# A nanobody interface on the toxin RelE

A surface that sets charged side chains beside exposed nonpolar ones poses a chemical problem: a binder must cover the greasy parts without stranding a charge or a hydrogen-bonding group. The site examined here, on the addiction module toxin RelE from Pseudomonadota, is such a surface, and the binder is a nanobody. All structures and binding effects below are computed, and none is measured.

Target sequence: MPEKKPLEWSPRAQRNIESIRDYIAVDNPVAAQSVLGEIRRVAESLRNFPMMGHAGERVGTRELVLSKYPYTLIYRLTPKKIGIVAVTHQSRKYLS

Starting nanobody: EVQLVESGGGLVQAGGSLRLSCVASGIISSNDWMAWYRQPPGNERDWVATIFRSLTYYADSVKGRFTVSRDNAKNTLYLQMNSLEPEDTATYYCWDLARNIWGQGTLVTVSS

Predicted starting complex, target first:
């Protein structure tokens, strides 16, 4: 069994996924839940395959593009953990 | 009980190609995370490639040279290895994440 690292969500990443949920849920609560489920599933996979993302724009970050929805997970990989820094729309605009 | 069996390893000259197969004894799904790892002589297993649905992911050292694919009808995972280099010499293993099972491995030796 390959070693698993703990997965942590930054406060910014938590706000990002809440904003995504709220935006979609206005019109479609079922879709909002599906999107969040996929975000969480793909993020959890990083515990098993931490190098799947490509090198990010900032030094020390990696980016993993979701296939099913237009979002990118931005994360840092350290010897001790995987930290999700942000979840952004694929327009590459940094939303706050 | 699902079992995984790798094949296709052998001796090849640098610059050459090999195609590895990993046959599952049970049904595998496109929603199963499956991966190739390799263990160079005297070293630990290193991640090589992962496949999930239509998505593929590669270690930096093999990007552009290796291609992972799968045929769900045949319950088989493949690794196409091109432009092989001596540092690719290793025993190659497939891994099924959900079941946490490994194959027995197939040896690839790349000579200069």
């Amino acid at each position: 069994m390959p070693e698993k690292k703990p997965l942590e969500w930054s406060p910014r990443a938590q706000r990002n996924i809440e904003s995504i949920r709220d935006y979609i849920a206005v019109d479609n609560p079922v879709a909002a839940q599906s999107v969040l489920g996929e975000i969480r599933r793909v993020a959890e996979s990083l515990r098993n395959f931490p190098m799947m993302g490509h090198a990010g724009e900032r030094v020390g970050t990696r980016e993993l593009v979701l296939s099913k929805y237009p979002y990118t997970l931005i994360y840092r990989l350290t010897p001790k953990k995987i930290g999700i820094v942000a979840v952004t729309h694929q327009s590459r605009k940094y939303l706050s | 009980e699902v079992q995984l069996v790798e094949s296709g390893g052998g001796l090849v000259q640098a610059g050459g190609s090999l195609r590895l197969s990993c046959v599952a004894s049970g049904i595998i799904s496109s929603n199963d995370w499956m991966a190739w790892y390799r263990q160079p002589p005297g070293n630990e297993r290193d991640w090589v490639a992962t496949i999930f649905r239509s998505l593929t992911y590669y270690a930096d050292s093999v990007k552009g040279r290796f291609t992972v694919s799968r045929d769900n009808a045949k319950n088989t995972l493949y690794l196409q290895m091109n432009s092989l280099e001596p540092e690719d010499t290793a025993t190659y293993y497939c891994w099924d994440l959900a079941r946490n099972i490994w194959g027995q491995g197939t040896l690839v030796t790349v000579s200069s």

Numbering is sequential along each chain and follows no antibody scheme. RelE presents Glu38, Arg41, Val42, Ser45 and Asn48 on a helical face, Phe49, Met51 and Met52 in a loop, and a strand and loop running from Leu64 to Tyr69. Substitutions always refer to the nanobody, and each variant is built on and compared with the running best, initially the starting design.

## CDR1 and CDR2 against the helical face

The variant W33E/S54R comes out far behind in the prediction. In the starting design, Trp33 of CDR1 lies against the target's Ser45, Phe49 and Met52, while Ser54 of CDR2 has no stable partner. The variant cannot be placed reliably, but trading a broad ring for a charge beside nonpolar residues is a plausible cost.

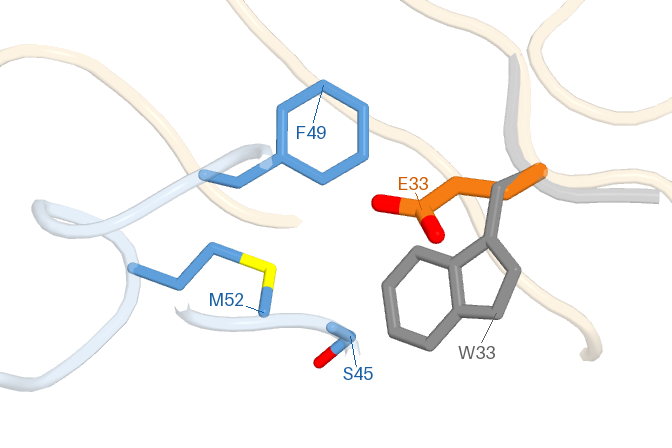
W33E overlaid on the earlier pose near RelE Ser45, Phe49 and Met52, with the old side chain gray, the new one orange and target residues blue. Only one of the repeated predictions is pictured each time, with dashes for its possible hydrogen bonds; the discussion ignores those that don't recur across predictions.

T50P/L55F, both in CDR2, is computed to be favorable and becomes the running best. Pro50 keeps threonine's contact with the target's Phe49 and adds Met52. Leu55 reached only Ser67, whereas Phe55 meets Glu38, Val42, Leu66, Lys68 and Tyr69, suggesting that the ring fills a hollow between helix and loop. The pose shifts: the nanobody's Asp32 forms a salt bridge with Arg41, and Trp33 leaves Phe49 and gains Val42. The two substitutions share the credit.

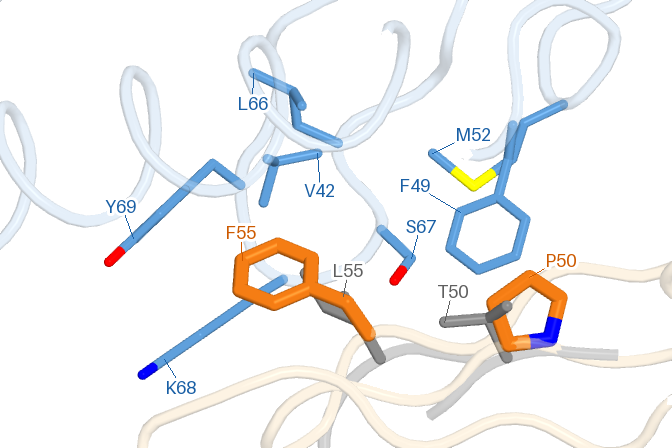
L55F and T50P, with the old binder overlaid on the new pose, near RelE Val42, Phe49, Met52 and Leu66 to Tyr69.

N31D/W33E/F52I is computed to be strongly unfavorable. Before the change, Asn31 of CDR1 grazes the target's Arg41, Trp33 covers Val42, Ser45 and Met52, and Phe52 of CDR2 rests on Arg41 and Val42. Two aromatic rings go and two negative charges arrive, but without a dependable pose the cause remains open.

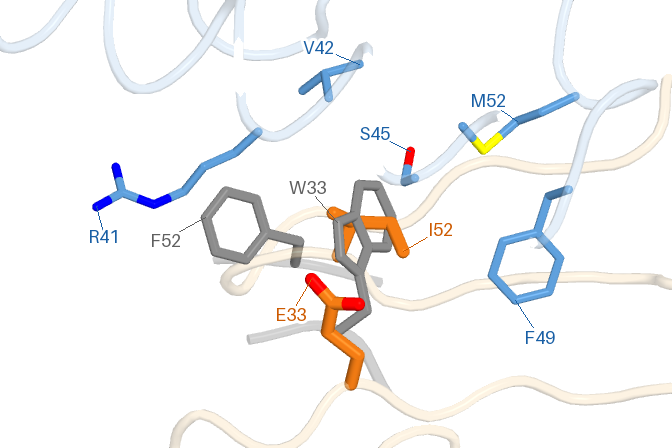
F52I and W33E near RelE Arg41, Val42, Ser45, Phe49 and Met52.

The related N31D/W33D/F52I also comes out far behind in the prediction. Asp33 gives up tryptophan's packing for a salt bridge with the target's Arg41, and Ile52 adds Ser45 and Phe49 to phenylalanine's contacts, while Asp31 stays marginal. However, the nanobody's Asp32 loses its own bridge to Arg41, and its Tyr57 loses a hydrogen bond to the Val65 backbone. The new ion pair seems merely to replace an old one.

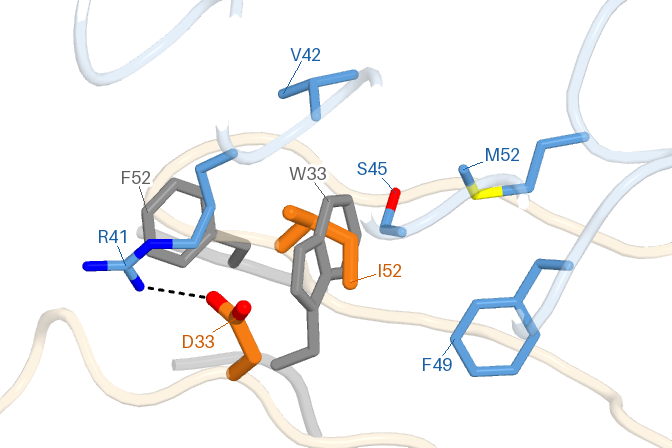
F52I and W33D near RelE Arg41, Val42, Ser45, Phe49 and Met52.

W33E/S54R, now on the Pro50/Phe55 background, is computed to be highly unfavorable. It removes the packing of Trp33 on the target's Val42, Ser45 and Met52, and puts arginine where Ser54 skims Ser67 and Lys68. As before, no reliable pose emerges for this pair.

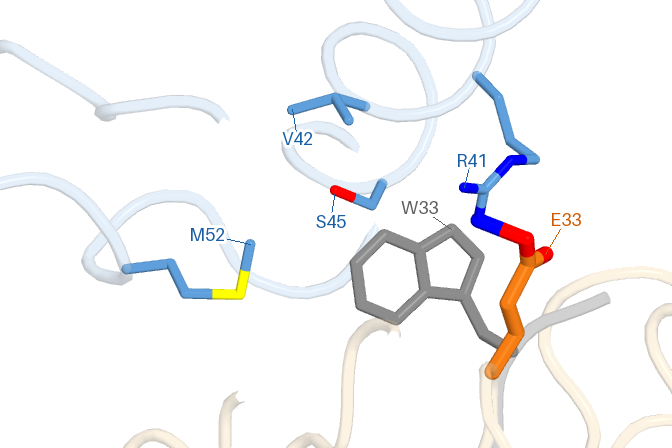
W33E near RelE Arg41, Val42, Ser45 and Met52.

## The CDR2 side chains and the flanking loops

With F52L/F55L/Y57R, the design comes out far behind in the prediction and has no well-defined placement. Three CDR2 rings disappear: Phe52 from the target's Arg41 and Val42, Phe55 from its hollow, and Tyr57 from Met52, Leu64 and the Val65 backbone. Smaller or charged replacements probably cover this largely nonpolar surface poorly.

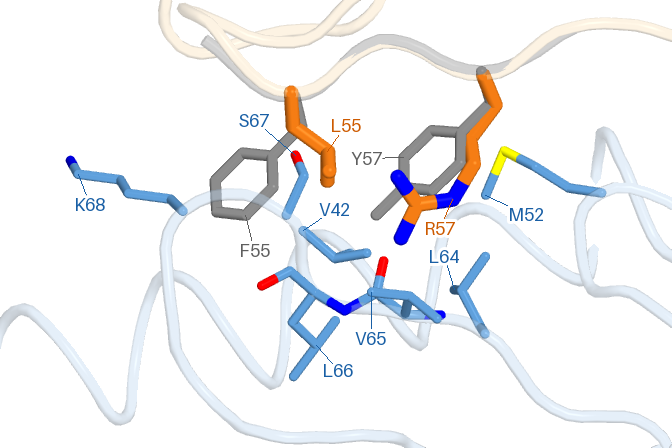
Y57R and F55L overlaid on the earlier pose near RelE Val42, Met52 and Leu64 to Lys68.

N31D/L97N comes out ahead in the prediction and is carried forward. Where Asn31 only brushed the target's Arg41, Asp31 forms a salt bridge and a backbone hydrogen bond with it. Position 97 in CDR3 stays at the fringe of Asn48 with either side chain. Trp33 gains a hydrogen bond to the Arg41 backbone, although Phe52 loses Val42 and the nanobody's Arg53 approaches the like-charged Arg41. Charge pairing is the visible gain, but a contribution from Asn97 cannot be excluded.

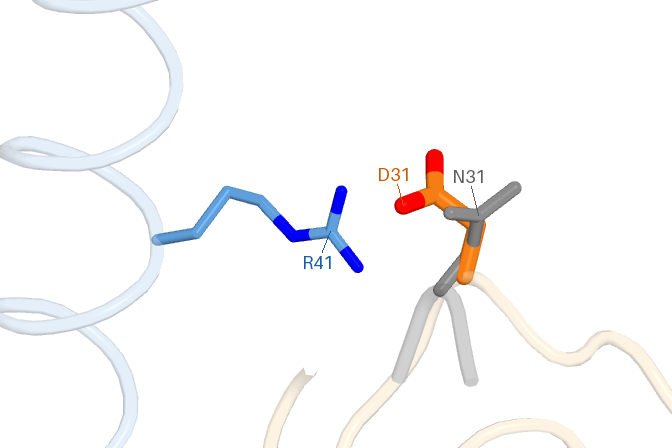
N31D beside RelE Arg41.

S54R/Y57F is computed to be unfavorable. Unlike the peripheral serine, Arg54 forms a salt bridge with the target's Glu38, lies along Lys68 and hydrogen-bonds to Tyr69. Phe57 still covers Met52 and Leu64 but lacks the hydroxyl that bonded to the Val65 backbone. That loss may outweigh the new contacts, which are probably solvent-exposed and place two positive side chains together.

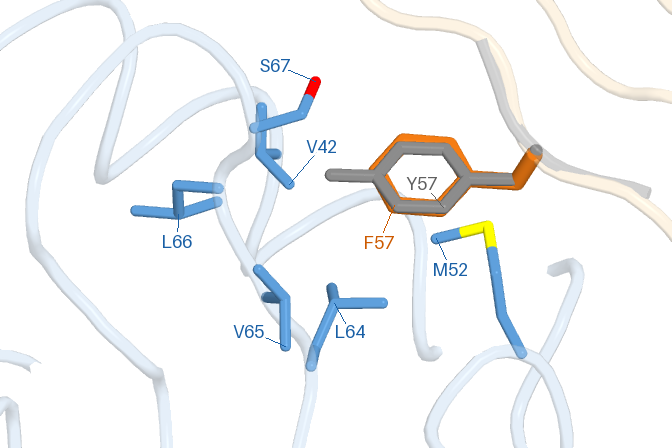
Y57F near RelE Val42, Met52 and Leu64 to Ser67.

For W33E/Y57F, the computed effect is strongly unfavorable. Glu33 trades tryptophan's contacts with the target's Arg41 backbone and Val42 for hydrogen bonds to Ser45 and Asn48 and packing on Phe49. Meanwhile, the nanobody's Asp31 and Asp32 both lose their salt bridges to Arg41, and Phe57 again cannot bond to Val65. Glutamate thus finds polar partners, but apparently too much is surrendered elsewhere.

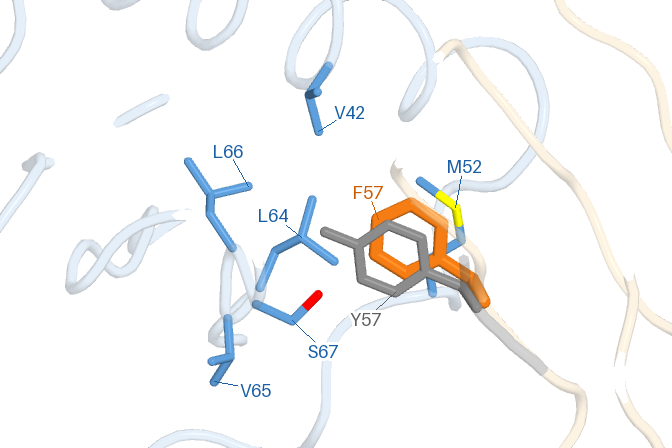
Y57F near RelE Val42, Met52 and Leu64 to Ser67.

R53F/F55H/Y57H comes out far behind in the prediction. The pose shifts, and Phe53, unable to keep arginine's salt bridge with the target's Glu38, lies on Val65 to Ser67. His55 leaves the hollow for Met52, Leu64 and the Val65 backbone, roughly the former place of Tyr57, while His57 moves to Met51 and Met52. Asp31 and Trp33 lose their bonds to Arg41. CDR2 appears to have slid along the surface at the expense of CDR1.

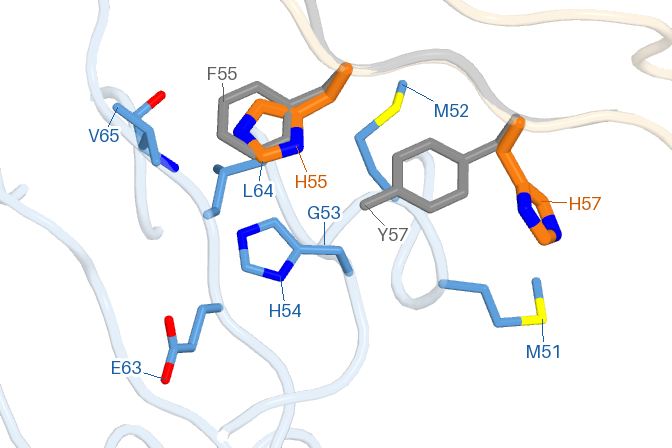
F55H and Y57H, with the old binder overlaid on the new pose, near RelE Met51, Met52, Leu64 and Val65.

The pair S54Q/Y57M is computed to be unfavorable by a wide margin. Gln54 turns a glancing contact with the target's Ser67 into a hydrogen bond, but Met57 reaches Met51 and Met52 without tyrosine's hold on Leu64 and Val65. Trp33 also exchanges Arg41 and Val42 for Asn48 and Phe49. A flexible chain with no hydrogen-bond donor may be unable to fix this edge of the interface.

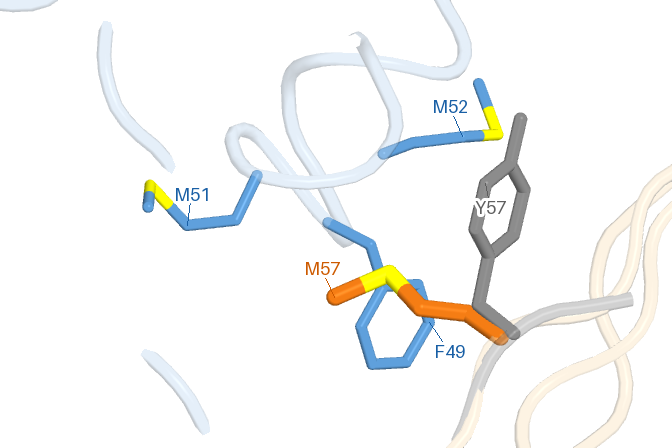
Y57M, with the old binder overlaid on the new pose, near RelE Phe49, Met51 and Met52.

## Around Arg41 and the Phe49 patch

W33D/P50T/F55L comes out far behind in the prediction, with no trustworthy pose. It undoes the earlier favorable CDR2 pair, giving up Pro50 on the target's Phe49 and Met52 and Phe55 in the hollow. It also removes Trp33 from Arg41, Val42 and Ser45, so any of three losses could be responsible.

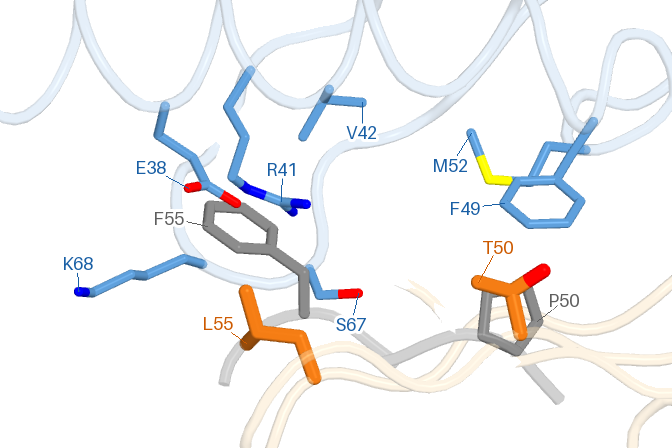
F55L and P50T near RelE Glu38, Val42, Phe49, Met52, Ser67 and Lys68.

Combining D32W/Y57F is computed to be strongly unfavorable. Tryptophan cannot reproduce the salt bridge from Asp32 to the target's Arg41, and phenylalanine cannot bond to the Val65 backbone. The complex is not reliably modelled, perhaps because polar anchors in both CDR1 and CDR2 are gone.

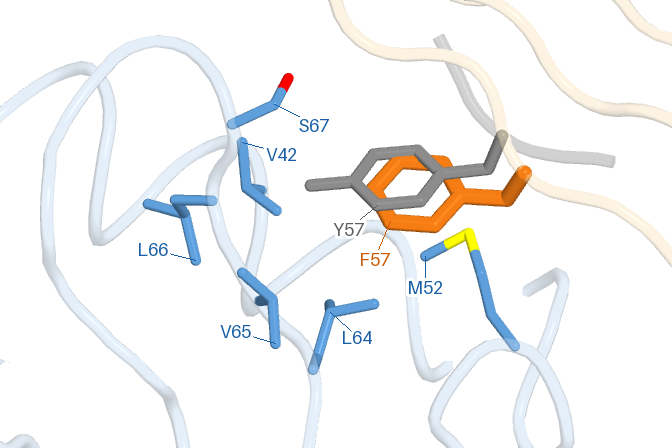
Y57F near RelE Val42, Met52 and Leu64 to Ser67.

P50F/R53P likewise comes out far behind in the prediction. Pro50 had rested on the target's Phe49 and Met52, and Arg53 had paired with Glu38. No clear pose is available, although a bulky ring could crowd the first site and proline could distort CDR2 at the second.

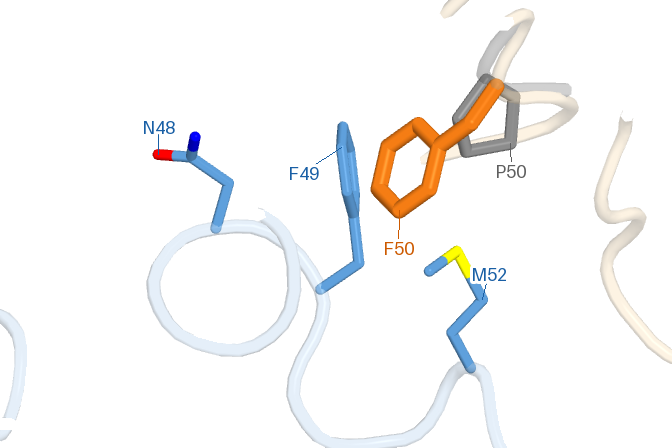
P50F overlaid on the earlier pose near RelE Asn48, Phe49 and Met52.

W33R/F55Y/Y57I is computed to be highly unfavorable, and its placement is unresolved. Arginine replaces a tryptophan bonded to the backbone of the target's Arg41, which may cause repulsion. Tyr55 brings a hydroxyl to the site of Phe55, and Ile57 lacks both the ring and the hydroxyl that engaged Met52, Leu64 and Val65.

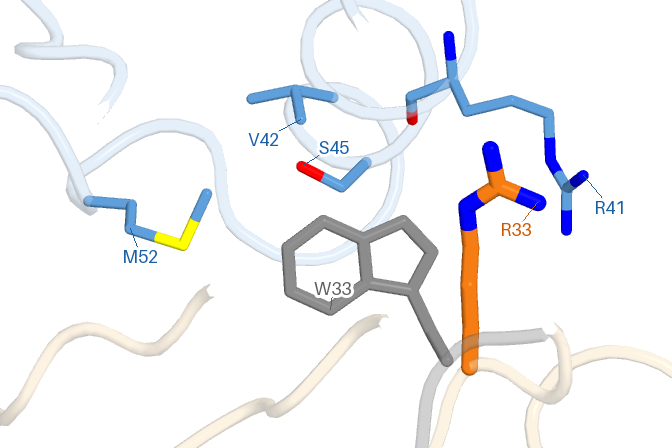
W33R overlaid on the earlier pose near RelE Arg41, Val42, Ser45 and Met52.

The variant P50V/W95F comes out far behind in the prediction. Both original residues touch the target's Phe49, with Pro50 also meeting Met52 and Trp95 of CDR3 meeting Asn48. The replacements are nonpolar, yet no convincing pose results, which suggests that shape matters here as well as hydrophobicity.

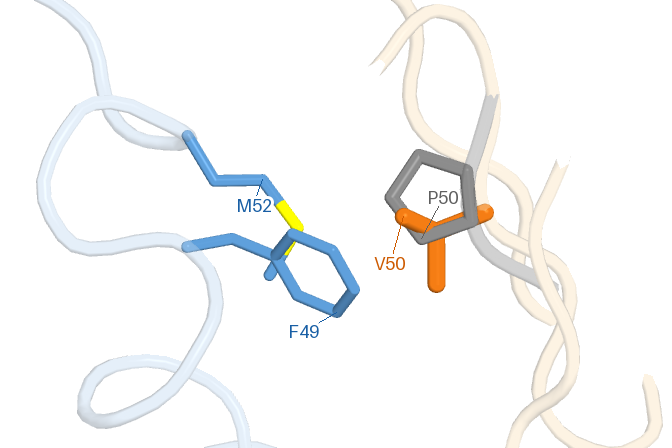
P50V overlaid on the earlier pose near RelE Phe49 and Met52.

D31T/W33E/F52I is computed to be favorable and becomes the running best. Thr31 gives up aspartate's bonds to the target's Arg41, but Glu33, replacing tryptophan's packing and backbone bond, forms a salt bridge with Arg41 and hydrogen bonds to Ser45 and Asn48. Phe52 touched only Arg41, whereas Ile52 also covers Val42, Ser45 and Met52, surface that tryptophan has occupied. The nanobody's Asp32 keeps its bridge, and Asn97 now bonds to Asn48.

The earlier N31D/W33E/F52I variant differs from this one only in having Asp31 and Leu97. Those positions therefore change the predicted result, possibly because threonine avoids three consecutive acids and asparagine adds a polar partner for the target's Asn48.

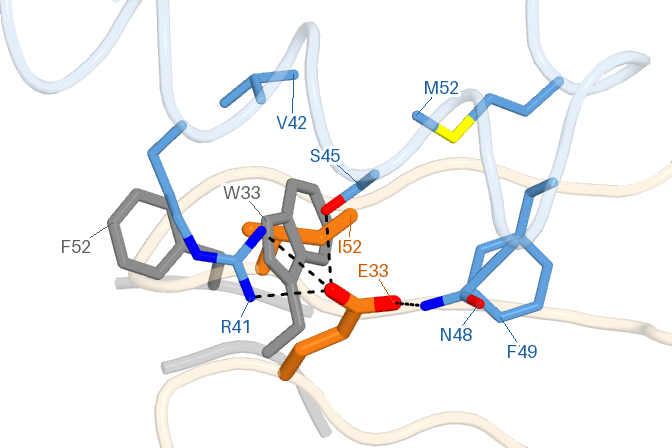
W33E and F52I near RelE Arg41, Val42, Ser45, Asn48, Phe49 and Met52.

E33D/P50T/F55L comes out far behind in the prediction. The shorter Asp33 retains the target's Arg41 and Ser45 but no longer bonds to Asn48, and Asp32 loses its salt bridge. Thr50 touches Phe49 as proline did, while Leu55 falls back from the hollow to Ser67 alone. Reduced reach at positions 33 and 55 is a likely explanation.

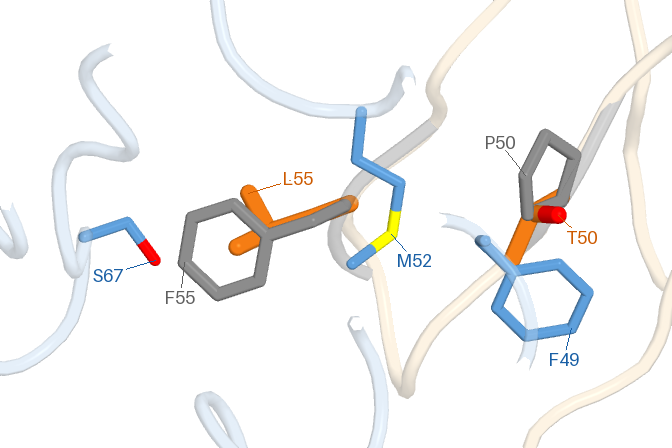
F55L and P50T, with the old binder overlaid on the new pose, near RelE Phe49, Met52 and Ser67.

S54A/N97I is computed to be strongly unfavorable and yields no dependable pose. Ser54 only grazed the target's Lys68, whereas Asn97 made a hydrogen bond to Asn48 that an isoleucine side chain cannot. Position 97 is the likelier cause, though the two are not separated.

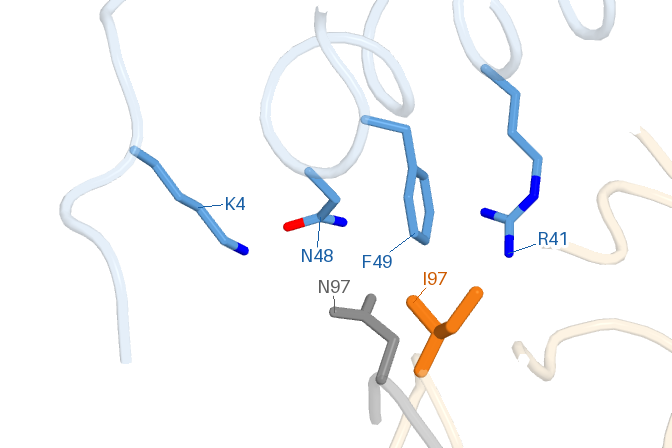
N97I near RelE Lys4, Arg41, Asn48 and Phe49.

## What the RelE surface asks of a binder

The overall best design carries N31T/W33E/T50P/F52I/L55F/L97N relative to the start. It comes out far ahead of the starting design in the prediction, and its interface is modelled with confidence.

Final nanobody: EVQLVESGGGLVQAGGSLRLSCVASGIISSTDEMAWYRQPPGNERDWVAPIIRSFTYYADSVKGRFTVSRDNAKNTLYLQMNSLEPEDTATYYCWDNARNIWGQGTLVTVSS

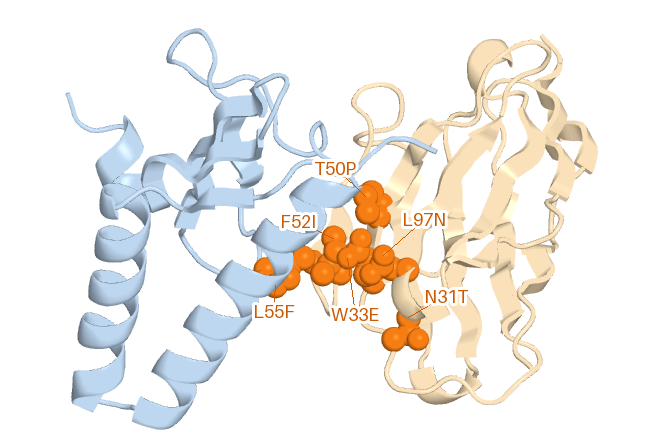
The whole final complex, with RelE pale blue, the nanobody pale orange and side chains that differ from the start as orange spheres.

On the target's helical face, the predictions favor a compact polar network. The nanobody's Asp32 and Glu33 pair with Arg41, Glu33 also reaches Ser45 and Asn48, and Asn97 bonds to Asn48. Glutamate at 33 is favored only in company with neutral Thr31, Ile52 and Asn97. In every other setting tried, variants that replace Trp33 come out far behind.

Around this network, the predictions favor fitted nonpolar cover. The nanobody's Ala35, Tyr37, Trp47, Pro50 and Trp95 surround the target's Phe49, and Ile52 spans Val42 and Met52. Phe55 occupies the hollow by Leu66 and Tyr69, while Tyr57 supplies both a ring for Met52 and Leu64 and a hydroxyl for the Val65 backbone.

The predictions argue against replacing Pro50, Phe55 or Tyr57, using aspartate or arginine at 33, or putting a nonpolar residue at 97 alongside Glu33. Extra polar contacts from position 54 do not make up for a changed Tyr57. Because every variant alters several residues, these preferences apply most securely to combinations.